User: The target is a flavin reductase family protein from the Terrabacteria group.

Target sequence: MEKRAIELNRLDLQPFSAFDPDGLLLVVGESVEKANVMTIGWGTFGIMWRKPVVMAMVRPTRYTWEFISEAADFTVNWLSSDKKDALQLCGTASGRDINKFAAAGLHPVQAGKVSSPILEESVLSLECRIIYKDLLRPEQFIDPLLELHYGQKDYHGLFYGEVVAATGTSAFLRKDEKDCTALHAD

Starting nanobody, numbered sequentially: QVQLVESGGGLVQAGGSLRLSCAASGRISSRADFGWFRQAPGKEREFVAVVSWSSGITDYAHSVKGRFTISRDNAKNTVYLQMNSLKPEDTAVYYCAVVNRGYDDRGEIYWGQGTQVTVSS

A model of the two together, with the target as the first chain:
Amino acid sequence: MEKRAIELNRLDLQPFSAFDPDGLLLVVGESVEKANVMTIGWGTFGIMWRKPVVMAMVRPTRYTWEFISEAADFTVNWLSSDKKDALQLCGTASGRDINKFAAAGLHPVQAGKVSSPILEESVLSLECRIIYKDLLRPEQFIDPLLELHYGQKDYHGLFYGEVVAATGTSAFLRKDEKDCTALHAD
Amino acid sequence: QVQLVESGGGLVQAGGSLRLSCAASGRISSRADFGWFRQAPGKEREFVAVVSWSSGITDYAHSVKGRFTISRDNAKNTVYLQMNSLKPEDTAVYYCAVVNRGYDDRGEIYWGQGTQVTVSS
């Protein structure tokens, strides 16, 4: 699949199917050689502070916490549906124990605008500069069902990343209105 | 695929005790959390208690703290709710639930059928 730089105003994402059911890969590190990967199944993206933002959620008990809590940036990476084994491995194994890139057949490569690498195997990568972070506070839960996710009291850190670059296949391009004059509008 | 079977509900006098059991079948992740919830007629379902499958750390709704104890027995794949000093306002259908997930937080919530607890005044 050919990938190219995507202008952020042309980026076509599906917010309610991006993280679930398959998950996305969060990559954090100083370089290709000093990076960690994990699967994330929860997050959001949209406009905040007049910036395109991805909010990634990481529990303080994960190995990734040791990377992202002091990081300046991260990347978020989409894989194709035939790579579900890589997503499962990165979501169930700890980087403390194994090299997850090698074990999952993933090749980190230098990103264009951030120090955290992107993945060669990705169909879309977002390069995100961390601009705000917070901790999920249980006293703010209004829906009591949410407590079921936190039996270990390992409430997520929330990491807000400004998207500064996107690289992906044409599947993630919004169709230009002028390029679609021959197509049915309705 | 997780199935939950609840037992131990019934009718009890105010001030009495009951012990609910929730037997789980299927594969339980080490990162799973089990909870008890309840729903009284005409009210929203509310949180009662939660326990971590691996660590045994617990938390409770304010209304039951000090009276109810959640526990688990990993060997029997079972979670319990010991309910003491029962009050008429504890009358509800009690539901066992589990979030059976990996490190990526993806997972499904599975619910038991519920068991009726009725506390007479």

All structures and outcomes here are model predictions, untested by experiment.

Does the first trial, p.Arg101Ile/p.Ile109Tyr, damage the interface?

Model: Yes, binding likely suffers. In CDR3, Arg101 hydrogen-bonds to the target's His149 backbone, and Ile109 rests against target Leu148. Isoleucine cannot supply that bond and tyrosine may be too bulky, but the variant has no reliable pose to check.

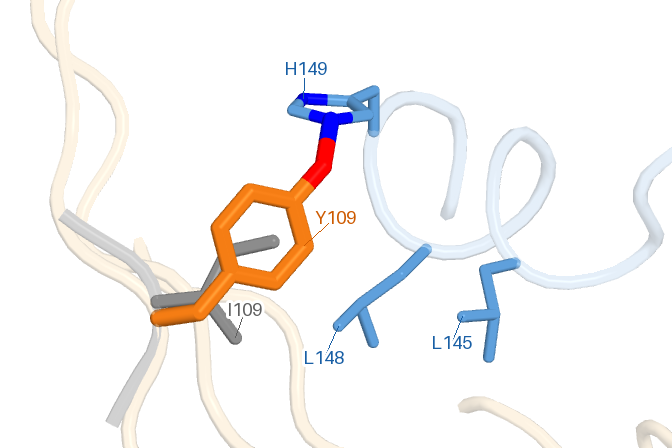
Position 109 changes from Ile (gray) to Tyr (orange) near target Leu145, Leu148 and His149 (blue). Dashes in these pictures mark polar contacts in a single prediction; the text counts only contacts that most of the models share.

User: Should p.Tyr103Asp/p.Asp105Asn be avoided?

Model: Yes, predicted binding drops sharply. CDR3's Tyr103 lies against target Arg62, Gly91 and Thr92, while Asp105 forms a salt bridge with target Arg59. Removing either the ring or the charge could explain why no convincing complex emerges.

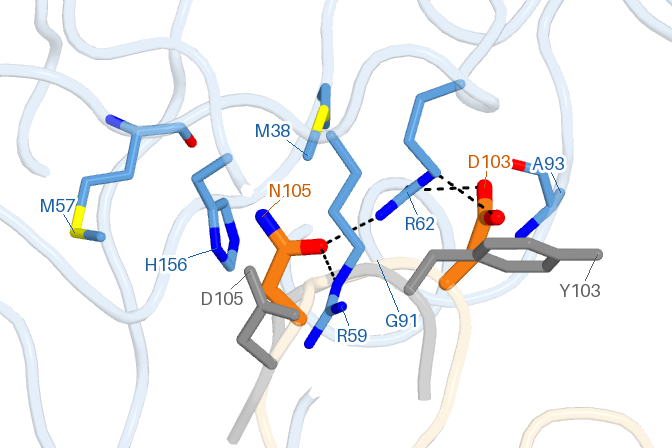
p.Tyr103Asp/p.Asp105Asn near target Arg59, Arg62 and His156.

User: Is p.Ser30Tyr/p.Tyr103Glu predicted to be the better binder?

Model: No, it is predicted worse, with an uncertain pose. CDR1's Ser30 only grazes target Gln152. Trading the Tyr103 ring for an acid is again a suspect, though the mutations aren't separated.

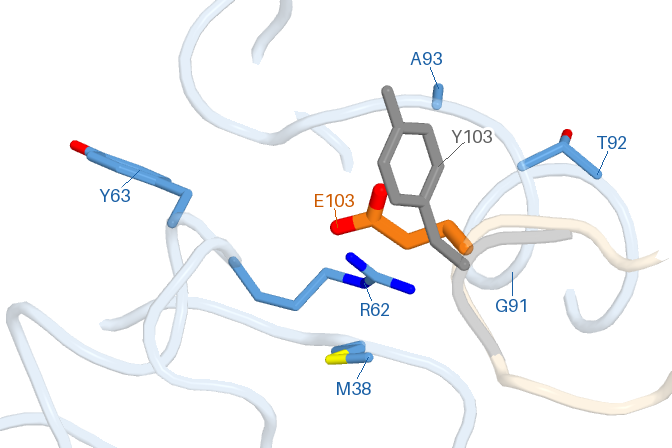
p.Tyr103Glu near target Arg62, Gly91 and Thr92.

User: With p.Val99Leu, does the binder hold on any differently?

Model: Yes, its predicted hold weakens and its placement becomes unclear. CDR3's Val99 fits against target Leu148 and His149. Leucine is also hydrophobic, so its extra length or different branching is the likely problem.

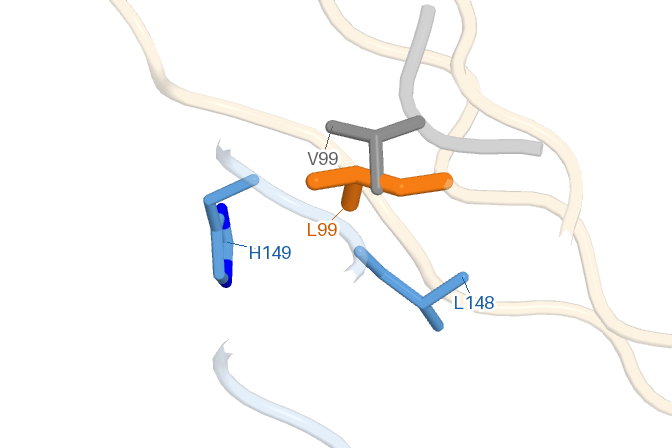
p.Val99Leu beside target Leu148 and His149.

User: Tell me what p.Val99Leu/p.Asp104Ser does to affinity.

Model: It greatly lowers predicted affinity, leaving no dependable pose. CDR3's Asp104 touches target Thr39 and Gly91, and its backbone pairs with Gly41 and Gly91. The drop exceeds that of p.Val99Leu alone, suggesting serine adds a cost.

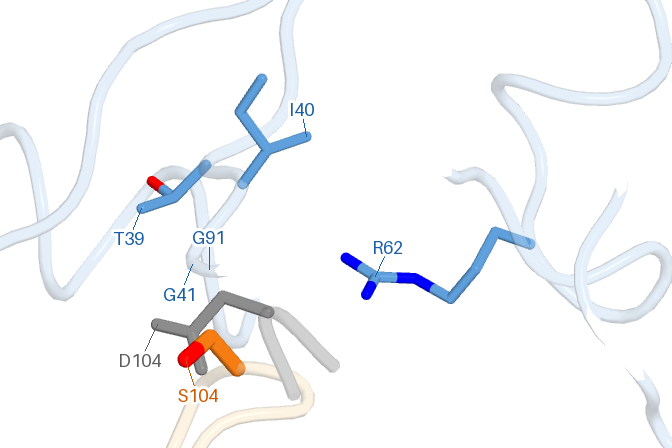
p.Asp104Ser near target Thr39, Gly41 and Gly91.

User: Does p.Gly35Arg/p.Ile109Phe harm the interface?

Model: Yes, binding likely weakens. The binder's Gly35, in CDR1, brushes target Leu148, which Ile109 also contacts. Either larger side chain might crowd that leucine, though the pose is too uncertain to tell.

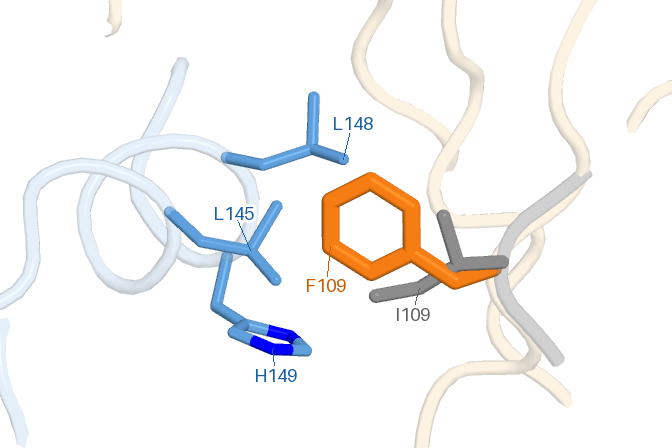
p.Ile109Phe, overlaid on the earlier pose, near target Leu145 and Leu148.

User: Is p.Asp33Asn/p.Asp104Thr one to avoid?

Model: No, it greatly boosts predicted binding and becomes the current lead. In CDR1, Asp33 bonded to the target's Gly151 backbone; Asn33 instead bonds to the backbone of Leu148 and His149 and leans on Leu148. An amide can donate hydrogen bonds to carbonyls, which a charged carboxylate cannot. Thr104 sits against target Gly41, without Asp104's backbone pairing. Shedding charge may help at either position, but neither mutation is isolated.

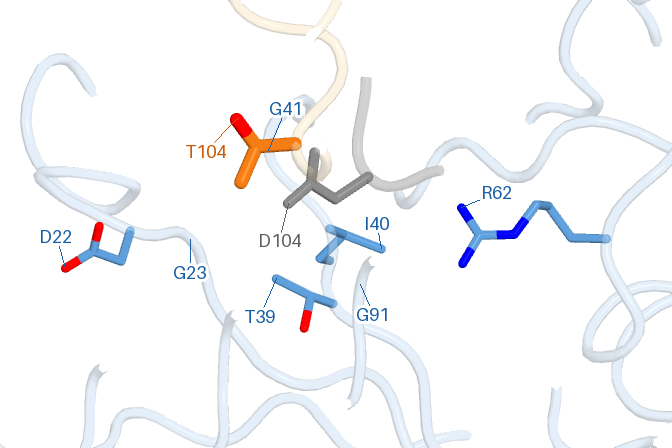
p.Asp104Thr near target Thr39, Gly41 and Gly91.

User: Is p.Ala97Leu/p.Arg106Tyr expected to beat the current lead?

Model: No, it is predicted far worse, with no settled pose. In the current lead's CDR3, Ala97 skims target Leu148, while Arg106 contacts target Phe19, Gly41 and Trp42 and forms a salt bridge with Asp20. Leucine may crowd its site, or the rigid ring may fit poorly.

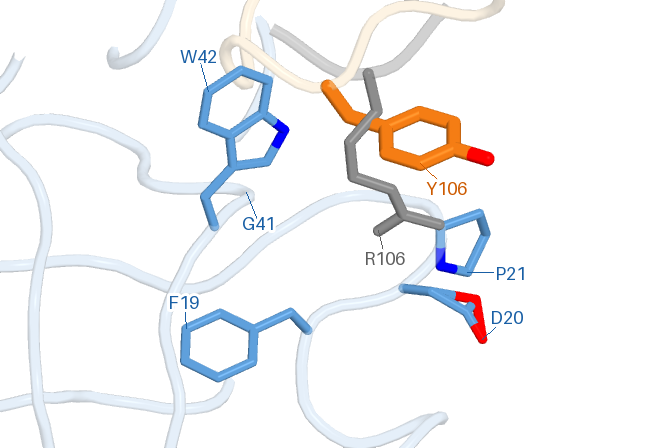
p.Arg106Tyr near target Phe19, Asp20 and Trp42.

User: If we swap in p.Gly35Arg/p.Asp59Asn, does the grip change?

Model: Yes, the modelled grip is much weaker and the pose unresolved. CDR2's Asp59 touches target Lys153 and hydrogen-bonds to Tyr155. Asparagine should ease repulsion from target Glu147, but arginine beside target Leu148 may outweigh any benefit.

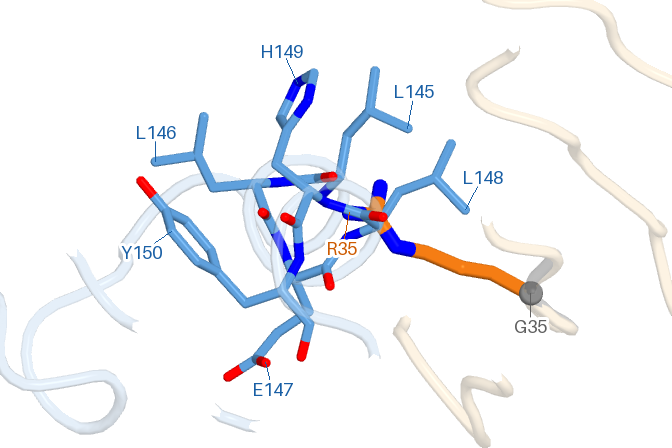
p.Gly35Arg, overlaid on the earlier pose, near target Leu148.

User: What does p.Ser52Lys/p.Thr104Ser do to affinity?

Model: It lowers predicted affinity steeply, and no trustworthy pose remains. CDR2's Ser52 nestles against target Gly151 and Gln152, where lysine may not fit. Serine at binder position 104 also lacks threonine's methyl group, perhaps useful against target Gly41.

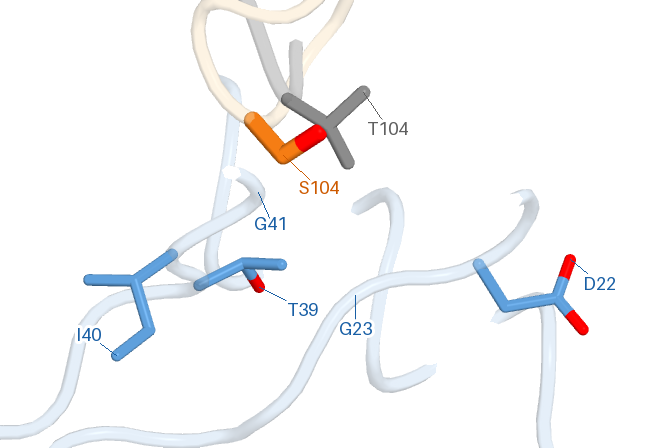
p.Thr104Ser near target Thr39 and Gly41.

User: Would p.Asn33Leu/p.Asp59Trp damage the interface?

Model: Yes, binding likely suffers badly. The variant cannot be placed reliably, but leucine cannot reproduce Asn33's bonds to the target backbone, and tryptophan removes the carboxylate that engages target Tyr155.

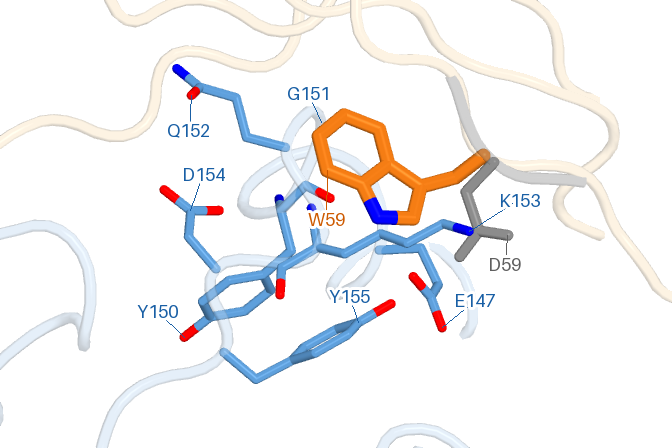
p.Asp59Trp, overlaid on the earlier pose, near target Glu147, Lys153 and Tyr155.

User: Should p.Ser55Thr/p.Asp59Trp be avoided?

Model: Yes, predicted binding drops. CDR2 position 55 only brushes target Gln152 with either residue. Trp59 still touches target Lys153 but loses the Tyr155 bond, a plausible cause. The previous trial's larger drop hints that Asn33 matters too.

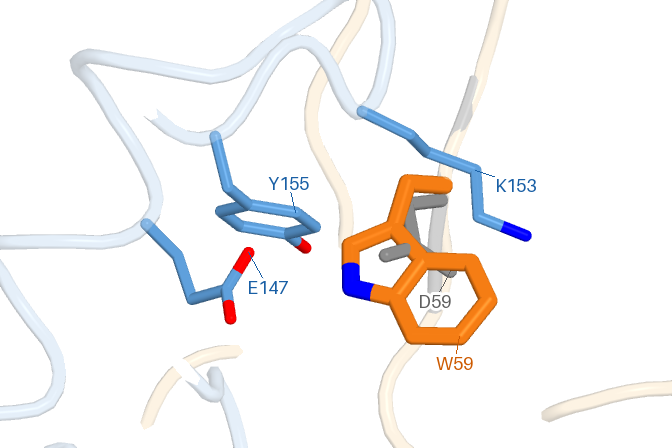
p.Asp59Trp beside target Glu147, Lys153 and Tyr155.

User: Is p.Asp105Phe predicted to bind better?

Model: No, far worse. Asp105's salt bridge with target Arg59 and its contacts with Trp42 vanish, and Phe105 merely grazes target Phe16 and Asp20. Neighboring Tyr103 and Thr104 lose contacts too, suggesting the acid anchors CDR3.

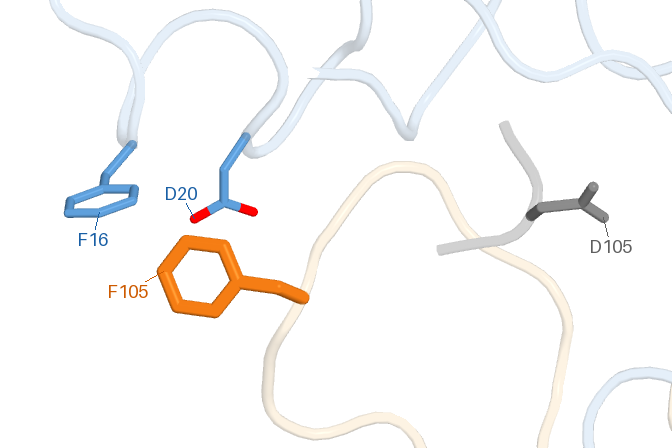
p.Asp105Phe near target Phe16 and Asp20, with the old binder overlaid on the new pose.

User: With p.Ser55Thr/p.Ile57Ser, does the binder hold on differently?

Model: Yes, it is predicted to hold better, and becomes the current lead. CDR2's Ser57 keeps isoleucine's contact with target Gln152 and adds a hydrogen bond to the Gly151 backbone, so a small hydroxyl seems to suit this polar loop. Thr104 also gains backbone pairing with target Gly41. Thr55 remains peripheral, though its contribution isn't isolated.

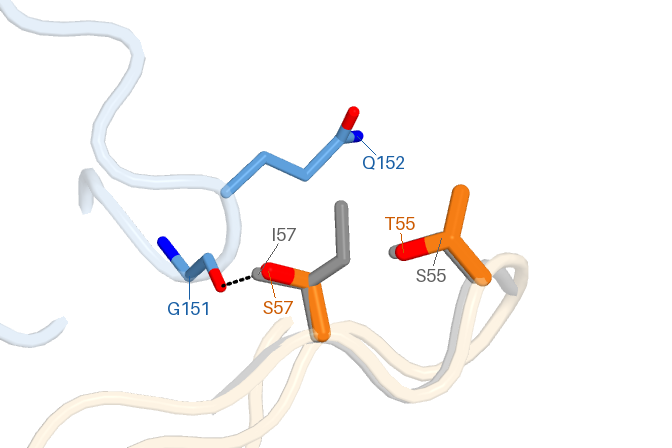
p.Ser55Thr/p.Ile57Ser beside target Gly151 and Gln152.

User: Tell me how p.Tyr103Lys affects affinity.

Model: It lowers predicted affinity sharply. Tyr103 now hydrogen-bonds to target Asp22 and spreads across Thr39, Leu87, Gln88, Gly91 and Thr92. Lysine only skims the last three, so a slender, charged chain seems a poor substitute for the broad ring.

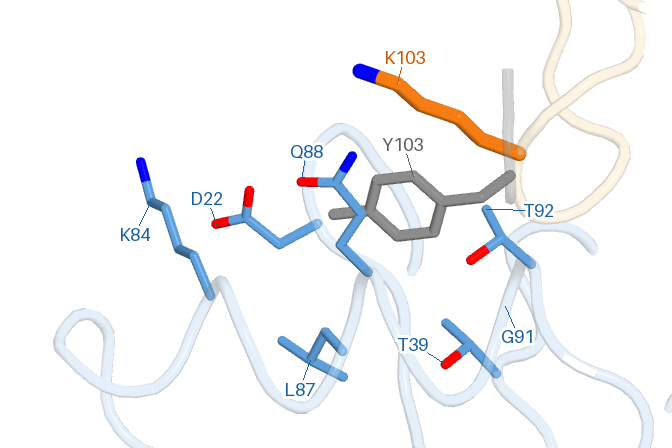
p.Tyr103Lys near target Asp22, Leu87, Gln88 and Gly91.

User: Does p.Ser52Asn/p.Tyr103Phe hurt the interface?

Model: Yes, binding likely falls a long way. Asn52 still touches target Gln152, and Phe103 keeps the ring's packing but loses the bond to target Asp22. The missing hydroxyl may matter, as may the extra bulk at binder position 52.

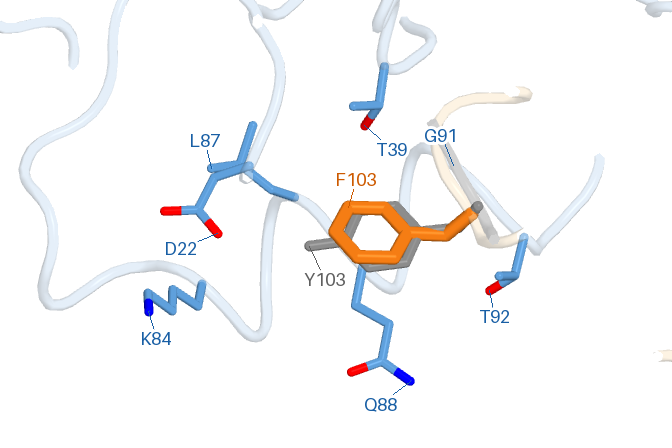
p.Tyr103Phe near target Asp22, Thr39 and Leu87.

User: Should p.Arg106Gly be avoided?

Model: No, it improves predicted binding and becomes the current lead. Glycine gives up arginine's salt bridge with target Asp20 and hardly touches Trp42, so local contacts don't explain the gain. Flexibility may let CDR3 resettle: Asp105 gains a bond to target His156, while Tyr103 leaves target Thr92, reaches Lys84 and now bonds to Asp22 through that residue's backbone.

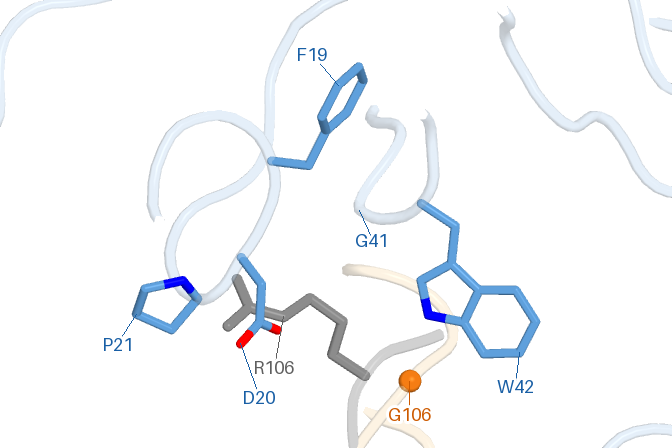
p.Arg106Gly near target Phe19, Asp20 and Trp42.

User: Is p.Arg31Trp predicted to be the better binder?

Model: No, it is predicted comparable, so the current lead stays. CDR1's Arg31 bonds to the target's Gly91 backbone but sits near the like-charged Arg62. Tryptophan exchanges both for contact with target Thr92, apparently an even trade.

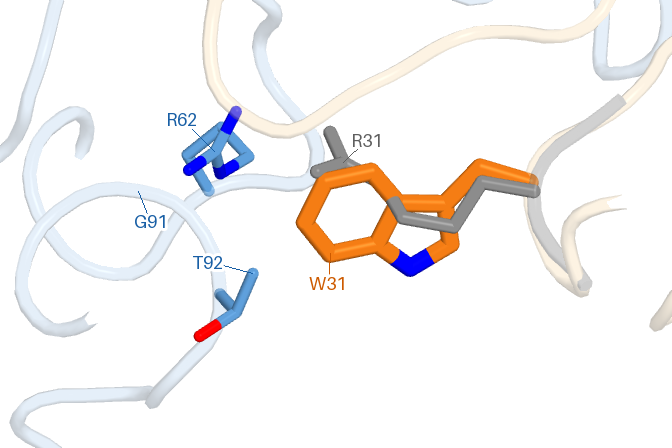
p.Arg31Trp near target Arg62, Gly91 and Thr92.

User: Which design is best overall, and what does this target want?

Model: The best carries p.Asp33Asn/p.Ser55Thr/p.Ile57Ser/p.Asp104Thr/p.Arg106Gly and is predicted to bind far better than the start, with a confidently modelled interface.

Final sequence: QVQLVESGGGLVQAGGSLRLSCAASGRISSRANFGWFRQAPGKEREFVAVVSWSTGSTDYAHSVKGRFTISRDNAKNTVYLQMNSLKPEDTAVYYCAVVNRGYTDGGEIYWGQGTQVTVSS

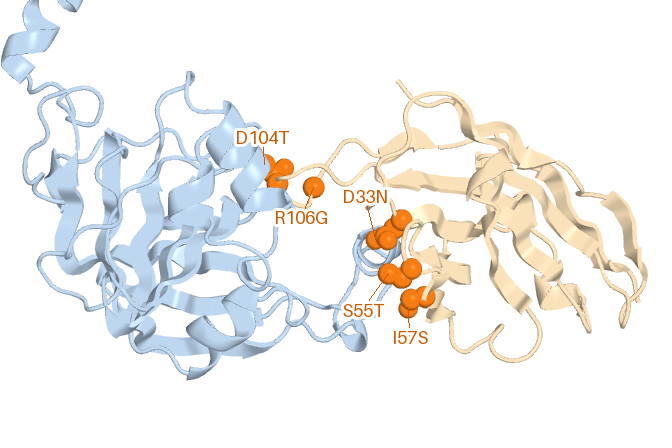
The final complex, with the target pale blue, the binder pale orange and mutated side chains as orange spheres.

The predictions favor a close hydrophobic fit around target Leu145 and Leu148, supplied by the binder's Phe37, Val50, Ala97, Val99, Ile109 and Trp111. Along the target's backbone from Leu148 to Gly151, they favor small hydrogen-bond donors, Asn33 and Ser57, with Asp59 reaching target Tyr155. In CDR3, they favor tyrosine at 103 against target Asp22, Leu87 and Gln88, an acid at 105 facing target Arg59, and compact neighbors, Thr104 and Gly106.

They disfavor leucine at 99, lysine at 103 and phenylalanine at 105. Serine at 104 and added bulk at 35, 52, 59, 97 or 109 also look risky, though that evidence comes only from paired mutations.